A single tyrosine sits among the charged, polar and aliphatic side chains on one helical face of the HPt (histidine-containing phosphotransfer) domain-containing protein of Desulfonatronum thiosulfatophilum. That face was the target for a nanobody of 126 residues. Structures and outcomes alike were computed, not measured, with each effect judged by comparing predicted interfaces.

Target sequence: MAPNLLENTQTDQAVSAVFDREGLLRRLMGDEEMVFSIMDMFLKTAAERISELNTRFEKNDMPAIWNEAHAIKGSALNAGFSAIAEVGVRLEQAAKEQDVAHISNLLIELERQYNLAQRFHRQQ

Starting nanobody: QVQLVESGGGLVQAGGSLRLSCAVSGRISSISQMGWFRQAPGKEREFVAGIVLITGRTYVADSAKGRFTISRDNAKNSVYLQMDSLKPEDTALYYCAASEYLRISLMKSPSVYDYWGQGTQVTVSS

The two are predicted to dock like this:
């Protein structure tokens, strides 16, 4: 059930849930190369931050988890990856609440959203 | 498809070292993370070390921390497991595994890896 989000040919809703490409493209005045570059850089940086999030989670370092989630949220919004940004928002709150079980589930969801975004990017 | 071939196993005295290699072929660019797992007779397959390929970040199981190092060589499309200060408890069949997906939170779970090598035997004598 869960893996169907980006599979079908009716992609408007799924693409909007994962990545607002048209919004980014409009903000960049139609510059397709710049859009691709921003997506590529965001995804590489996000992989680094997801790695750091997992390290900090193992160490139960809630302030560091909050900081990494905050950074992912900001960069994801700027690059149009609203689904990733939403998970970042939830991670910030879960870190403030020190809700270990919720953080664990949100990290899995963050990685799922990252993989969807990366697949979309590879297909361009 | 992705194919993984391990090599470098063998018989070694306790305190010795071995370096395992995992040669990767096929759709190499589709791989996001790789891991080394081991299985001793009568035991379940357990995580030893893992690496996220795009970032180079590595992870090592507590039982191997400070003794084992995972690394990669992009030019040779290979991932290595350097094993130092080997103990008889390290005796096992060692497997290389790969996933197309970034699943760092589940790095230690065999179930998230889609491709597996056939394994290479490491035997540590006392």
């Amino acid at each position: 059930m869960a893996p169907n989000l980006l599979e079908n040919t009716q992609t408007d809703q799924a693409v909007s849930a994962v990545f607002d490409r048209e919004g980014l493209l409009r903000r960049l005045m139609g510059d397709e190369e710049m859009v691709f570059s921003i997506m590529d850089m965001f995804l590489k940086t996000a992989a680094e931050r997801i790695s750091e999030l997992n390290t900090r989670f193992e160490k139960n370092d809630m302030p560091a988890i909050w900081n990494e989630a905050h950074a992912i949220k900001g960069s994801a919004l700027n690059a149009g990856f609203s689904a990733i940004a939403e998970v970042g928002v939830r991670l910030e709150q879960a870190a403030k609440e020190q809700d270990v079980a919720h953080i664990s589930n949100l990290l899995i969801e963050l990685e799922r959203q990252y993989n969807l975004a990366q697949r979309f990017h590879r297909q361009q | 498809q992705v194919q993984l071939v391990e090599s470098g196993g063998g018989l070694v005295q306790a305190g010795g070292s071995l370096r395992l290699s995992c040669a990767v072929s096929g759709r190499i660019s589709s791989i996001s993370q790789m891991g080394w797992f081991r299985q001793a007779p009568g035991k379940e397959r357990e995580f030893v070390a893992g690496i996220v390929l795009i970032t180079g970040r590595t992870y090592v199981a507590d039982s191997a921390k400070g003794r084992f190092t995972i690394s990669r060589d992009n030019a040779k499309n290979s991932v290595y497991l350097q094993m130092d200060s080997l103990k008889p408890e390290d005796t096992a069949l060692y497997y290389c595994a790969a996933s197309e997906y970034l699943r760092i939170s589940l790095m230690k779970s065999p179930s998230v890896y889609d491709y597996w090598g056939q394994g290479t035997q490491v035997t540590v004598s006392s």

Numbering runs sequentially along each chain and follows no antibody scheme. In the starting model, the binder's CDR2 loop lay along the target helix spanning Lys44 to Glu52. CDR3 bridged that helix and the one bearing Glu111, Tyr114 and Asn115. Each mutant was built from the best design so far, the incumbent, and compared with it.

The first mutant, Ser30Asp + Tyr101Asn, replaced a CDR1 serine that grazed target Arg122 and a CDR3 tyrosine resting on target Asn115. It was predicted to strengthen binding and became the incumbent. Asp30 made a backbone hydrogen bond to Arg122, while Asn101 kept the Asn115 contact. An acid near arginine may have helped, although neither change was tested alone.

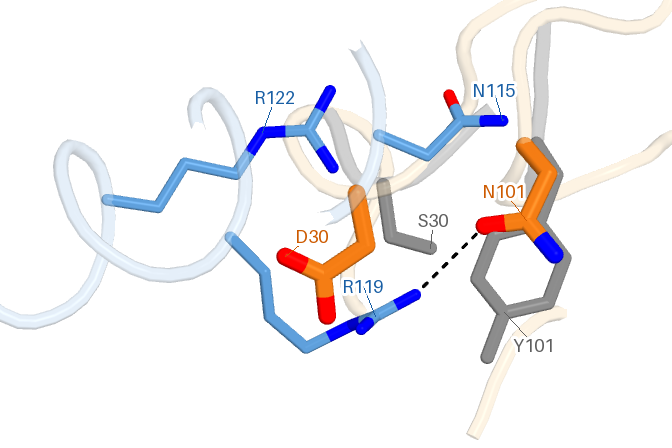
Tyr101Asn and Ser30Asp, with old side chains in gray, new ones in orange, and target Asn115, Arg119 and Arg122 in blue. The close-ups each come from a single predicted structure, whose polar contacts are dashed; only those that persist from model to model count as bonds in the text.

Ile54Asp + Arg57Thr + Ile104Tyr altered both CDR2 and CDR3. Binder Ile54 had leaned on target Lys44, Arg57 had formed salt bridges with target Glu48 and Glu52, and Ile104 had nestled against target Ile50, Ser51 and Asn54. The mutant ranked far lower and could not be placed reliably. Lost charge pairing and crowding by the tyrosine were both plausible causes.

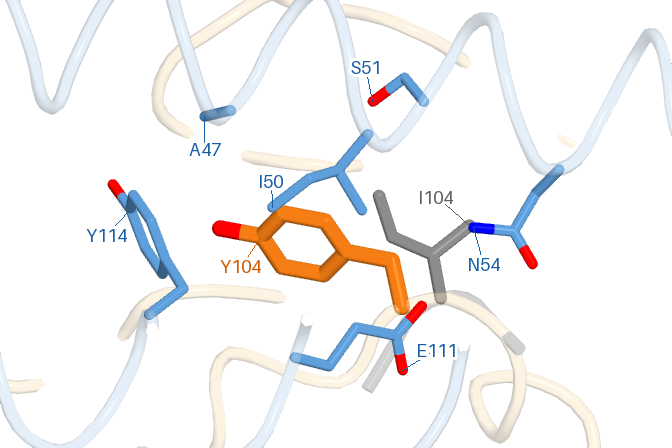
Ile104Tyr laid onto the earlier design's pose, among target Ile50, Ser51, Asn54 and Glu111.

In Arg103Asn + Ser105Phe, the old CDR3 arginine had only brushed the target, whereas the serine had hydrogen-bonded to target Glu111 through both backbone and side chain. The result was a predicted loss. Phe105 lay against target Ile50, Asn54, Leu107 and Glu111 but made neither bond, suggesting that added nonpolar contact did not repay their loss.

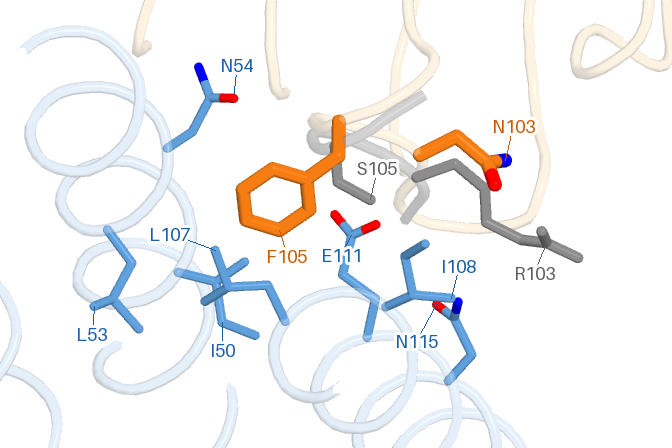
Ser105Phe and Arg103Asn beside target Ile50, Asn54, Leu107, Glu111 and Asn115.

Asp30Glu + Arg57Phe lengthened the acid at target Arg122 and removed the arginine that bridged the glutamates, touched target Ser51 and hydrogen-bonded to target Thr55. The pair was predicted to impair binding. Glu30 scarcely reached Arg122, and Phe57 retained only the Ser51 contact, as expected of a ring with no charge or hydrogen-bond donor.

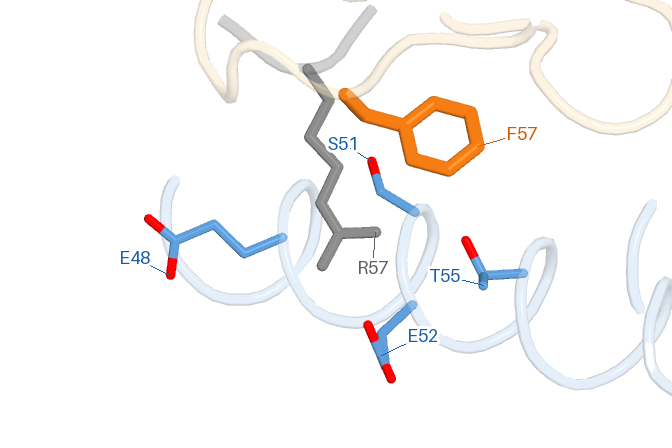
Arg57Phe facing target Glu48, Ser51, Glu52 and Thr55.

Thr55Asn + Arg103His changed the binder's own Thr55, which rested on target Ala47 and Glu48, and the arginine skimming target Glu111 and Asn115. This mutant ranked higher, and both changes were carried forward. Asn55 hydrogen-bonded to target Glu48 and Ser51, His103 remained peripheral, and binder Leu106 gained contact with target Ile108. The amide may have suited this polar patch better than threonine did.

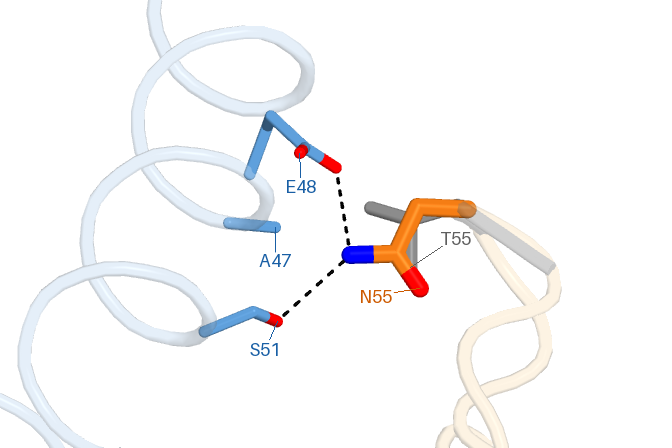
Thr55Asn next to target Ala47, Glu48 and Ser51.

Arg57Tyr + Ser105Val exchanged the salt-bridging arginine and the serine bonded to target Glu111. A large predicted loss followed. Tyr57 hydrogen-bonded to target Glu52, but the salt bridges were gone. Val105 touched target Leu107 and Ile108 and kept the backbone bond to Glu111, yet had no hydroxyl to offer. Both changes probably left target acids less well partnered.

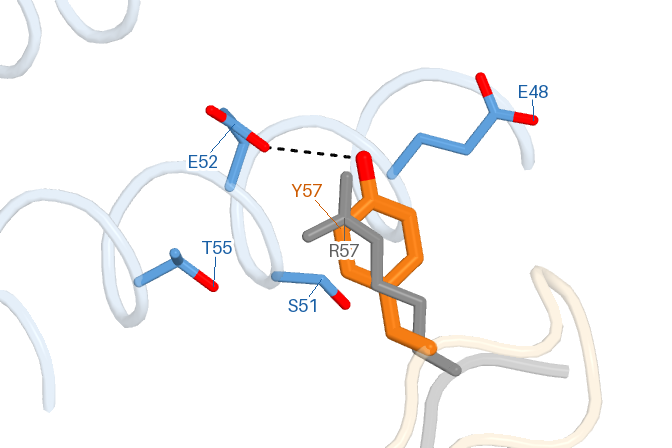
Arg57Tyr with target Glu48, Ser51, Glu52 and Thr55.

Arg57Leu + Leu102Thr replaced the same arginine and a CDR3 leucine that sat against target Ala47, Ile50 and Tyr114, its backbone bonded to target Asn115. Binding was predicted to weaken greatly, and no dependable pose emerged. Leucine cannot pair with acids, and threonine was presumably too small and polar for the hydrophobic patch.

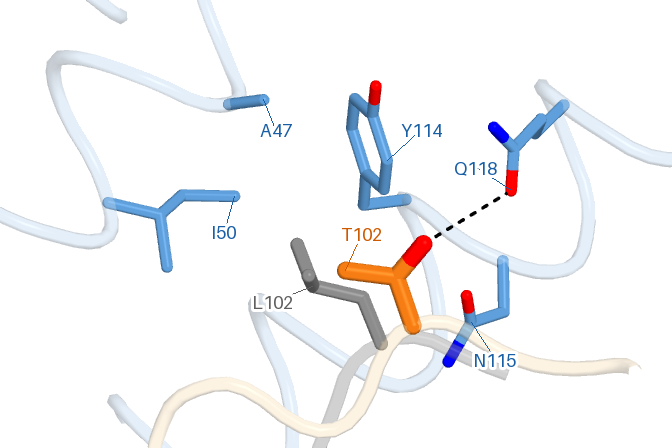
Leu102Thr among target Ala47, Ile50, Tyr114 and Asn115.

Arg57Tyr + Ser105Arg again changed the binder's partners for target Glu48, Glu52 and Glu111. It ranked far below the incumbent. Arg105 reached widely, forming a salt bridge with target Glu58 and a hydrogen bond with target Asn54. However, the salt bridges at binder position 57 vanished, binder Asn55 released Glu48, and binder Leu106 left target Ile108. The new contacts apparently could not compensate.

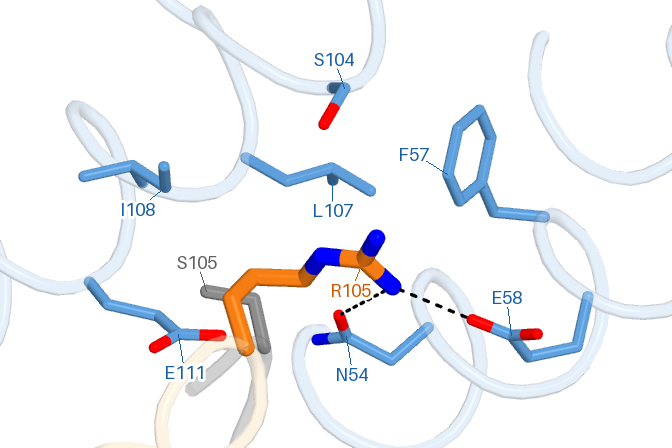
Ser105Arg near target Asn54, Phe57, Glu58, Leu107, Ile108 and Glu111.

Ser29Tyr + Arg57His + Leu102Tyr put rings in place of a CDR1 serine at the fringe of target Arg122, the bridging arginine and the leucine on the hydrophobic patch. The combination was predicted to be very harmful. Tyr29 found no stable partner, His57 hydrogen-bonded to target Ser51 and Thr55 without salt bridges, and Tyr102 kept target Ala47 and Tyr114 but missed Ile50. Poorer charge pairing and poorer fit may both have contributed.

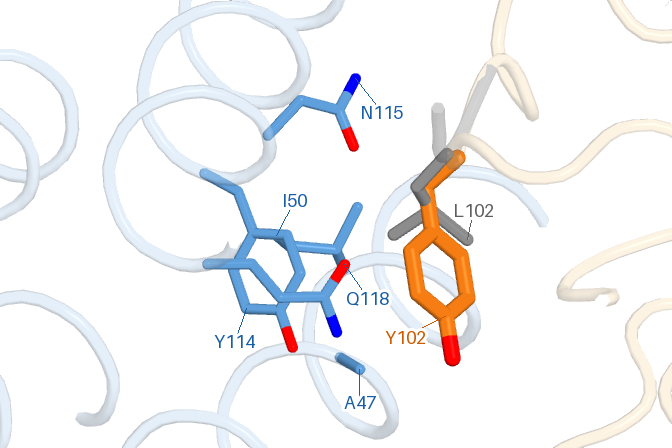
Leu102Tyr beside target Ala47, Ile50, Tyr114 and Asn115.

Gly56Glu + His103Ser + Ser109Arg involved the margins of the interface. Binder Gly56 in CDR2 and Ser109 in CDR3 had no persistent target contact, and His103 only grazed target Glu111 and Asn115. The mutant was predicted to improve binding and became the incumbent. The new side chains were no more engaged than the old, although binder Ser105 regained a backbone bond to target Asn54, lost in the first mutant, and Arg57 gave up its bond to target Thr55. These contacts did not clearly explain the gain.

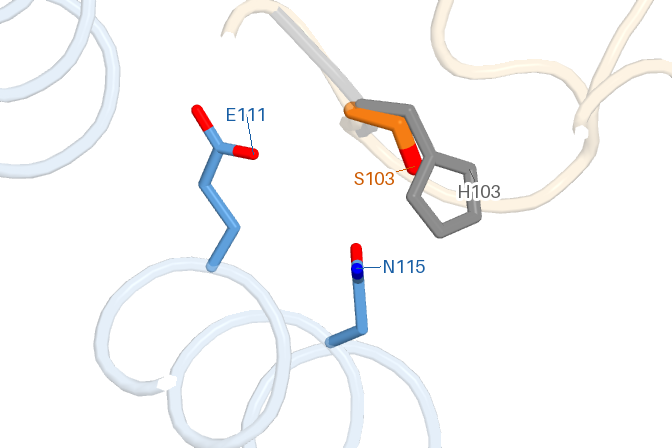
His103Ser near target Glu111 and Asn115.

Ile54Thr + Arg57Lys shortened the residue resting on target Lys44 and offered target Glu48 and Glu52 a different cation. It ranked lower. Thr54 made only glancing contacts, and Lys57 hydrogen-bonded to target Thr55 instead of either acid. Positive charge alone seemed insufficient, perhaps because spanning both glutamates required arginine's broad guanidinium group.

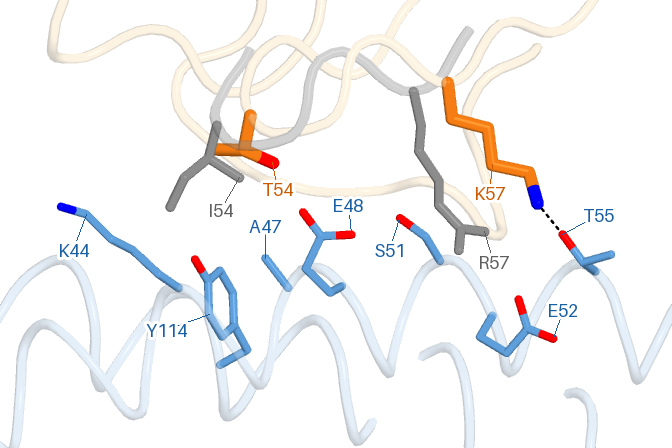
Arg57Lys and Ile54Thr along target Lys44, Glu48, Glu52 and Thr55.

Asn55Tyr + Arg57Tyr replaced the CDR2 asparagine, by now bonded only to target Ser51, and the nearby bridging arginine. The predicted loss was large. Both rings lay against the helix, and binder Tyr59 reached target Glu58, but this packing was apparently a poor substitute for the hydrogen bond and salt bridges.

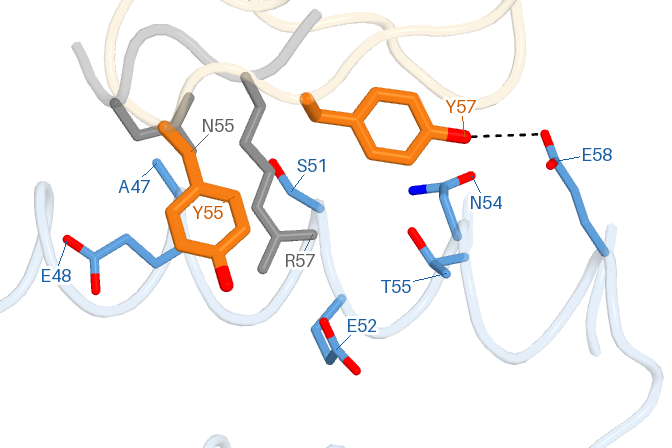
Arg57Tyr and Asn55Tyr with target Glu48, Ser51, Glu52, Thr55 and Glu58.

Arg57Glu + Asn101Phe reversed the charge facing the glutamates and removed an amide that, in this incumbent, touched target Asn115 and hydrogen-bonded to target Arg119. It was predicted to impair binding severely. Glu57 bonded only to target Thr55, while Phe101 touched both former partners without a hydrogen bond. Binder Ser32 also lost a bond to target Arg122. Charge repulsion probably compounded these losses.

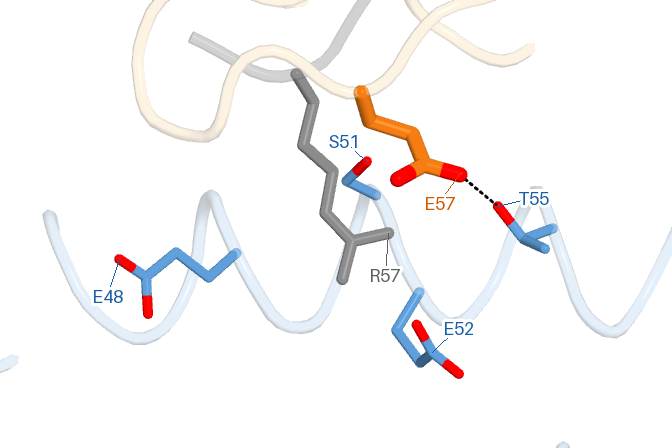
Arg57Glu opposite target Glu48, Ser51, Glu52 and Thr55.

Ser103Asp + Leu106Gln changed a CDR3 serine just within reach of target Glu111 and Asn115, and the leucine on target Ile108. The mutant ranked lower. It adopted a different pose, with Asp103 against target Arg27 and Gln106 lacking a regular partner. An acid near Glu111, or the loss of a nonpolar contact, may have disfavored the original arrangement.

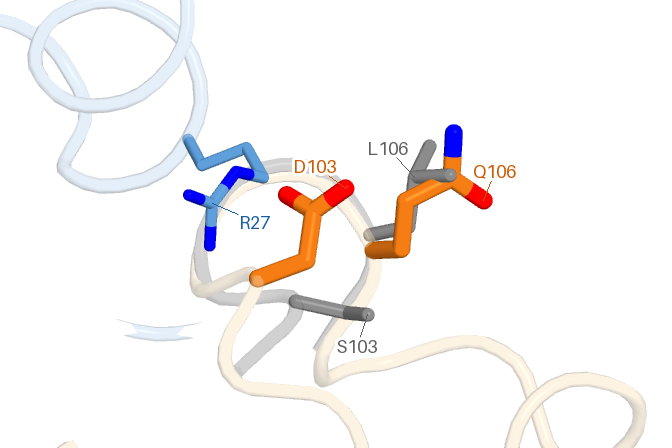
Ser103Asp and Leu106Gln with target Arg27, the old binder laid onto the new pose.

Ile31Glu + Ile104Gln made two isoleucines polar, one in CDR1 that brushed target Arg122 and one seated on target Ile50, Ser51 and Asn54. Predicted binding weakened sharply, and the model gave no trustworthy placement. Ile104 had been far more engaged, making its loss the likelier cause, though this was not isolated.

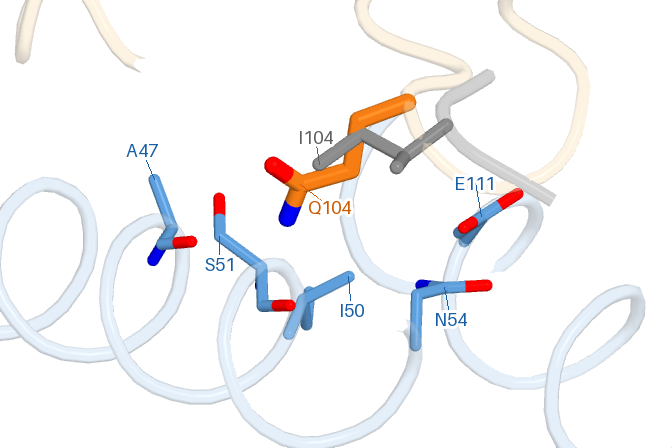
Ile104Gln laid onto the earlier design's pose, beside target Ile50, Ser51, Asn54 and Glu111.

Asp30Gly + Arg57Glu removed the aspartate whose backbone bonded to target Arg122 and again reversed the charge at the glutamate pair. It was predicted to be harmful. Gly30 hardly met Arg122, Glu57 bonded to target Thr55, and binder Ser32 and Asn101 lost their bonds to the target's arginines. Repulsion was again a likely factor, perhaps softened by new packing of binder Ile54 on target Ala47 and Glu48.

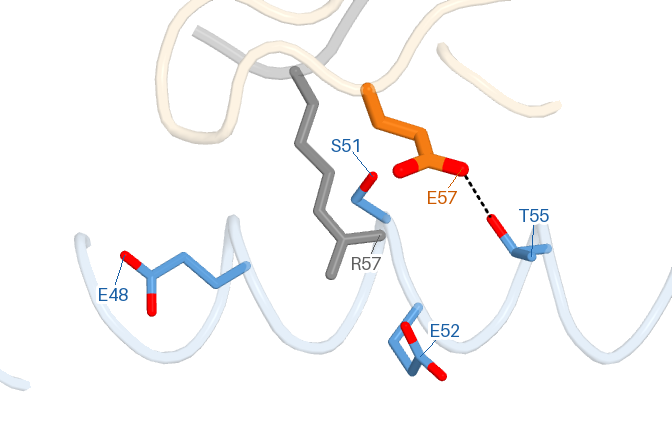
Arg57Glu beside target Glu48, Ser51, Glu52 and Thr55.

Arg57Lys + Asn101Tyr + Leu102Ile made conservative swaps at the salt bridges and the hydrophobic patch, and restored tyrosine where asparagine had bonded to target Arg119. It ranked far lower. With no reliable pose, the cause remained uncertain, but similar charge or hydrophobicity need not preserve a fit that depends on shape.

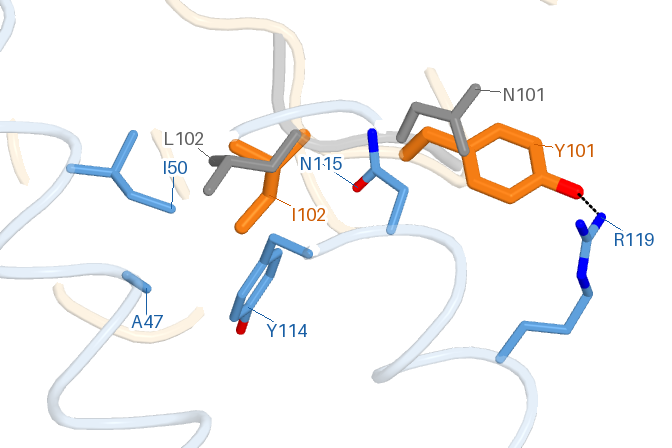
Leu102Ile and Asn101Tyr among target Ala47, Ile50, Tyr114, Asn115 and Arg119.

Arg57Tyr + Ser103Ala replaced the bridging arginine and trimmed the serine that skimmed target Glu111 and Asn115. The outcome was a large predicted loss. Tyr57 touched target Ser51 and hydrogen-bonded to target Thr55, Ala103 stayed marginal, and binder Ser32 released target Arg122. The missing salt bridges were the most plausible explanation.

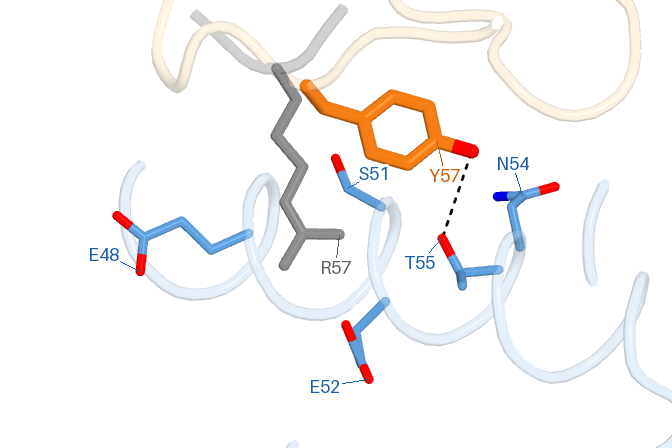
Arg57Tyr near target Glu48, Ser51, Glu52, Asn54 and Thr55.

The best design overall was therefore the incumbent carrying Ser30Asp + Thr55Asn + Gly56Glu + Tyr101Asn + Arg103Ser + Ser109Arg. It ranked far higher than the starting nanobody, and its interface was predicted with confidence.

Final nanobody: QVQLVESGGGLVQAGGSLRLSCAVSGRISDISQMGWFRQAPGKEREFVAGIVLINERTYVADSAKGRFTISRDNAKNSVYLQMDSLKPEDTALYYCAASENLSISLMKRPSVYDYWGQGTQVTVSS

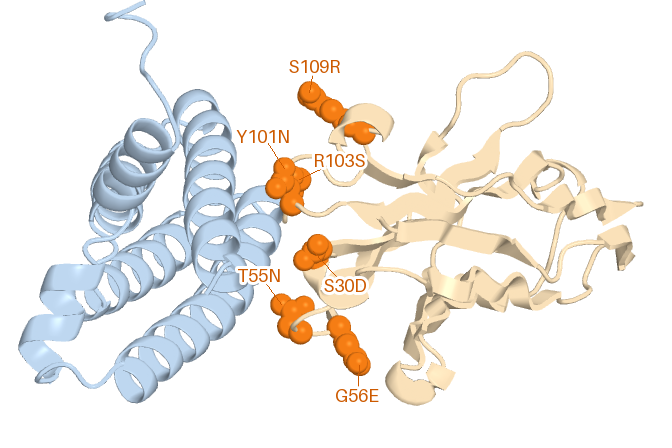
The whole final complex, with the target in pale blue, the binder in pale orange and side chains that differ from the start as orange spheres.

Against this target, the predictions favored an aliphatic center flanked by well-matched polar groups. The center comprised binder Leu102 on target Ala47, Ile50 and Tyr114, and binder Ile104 on target Ile50, Ser51 and Asn54, with binder Leu106 covering target Ile108. Around it, they favored arginine at binder position 57 for target Glu48 and Glu52, serine at 105 for target Glu111 and Asn54, asparagines at 55 and 101 for target Ser51 and Arg119, and aspartate at 30 near target Arg122.

Because changes always came in groups, these individual preferences remained inferences. The most consistent concerned binder Arg57, since every mutant lacking it ranked lower, even those with lysine. The predictions also argued against polar or reshaped side chains at binder positions 102 and 104, anything bulkier than serine at 105, and an acid at 103 combined with a polar residue at 106. In general, they favored keeping salt bridges and hydrogen bonds over trading them for a larger area of contact.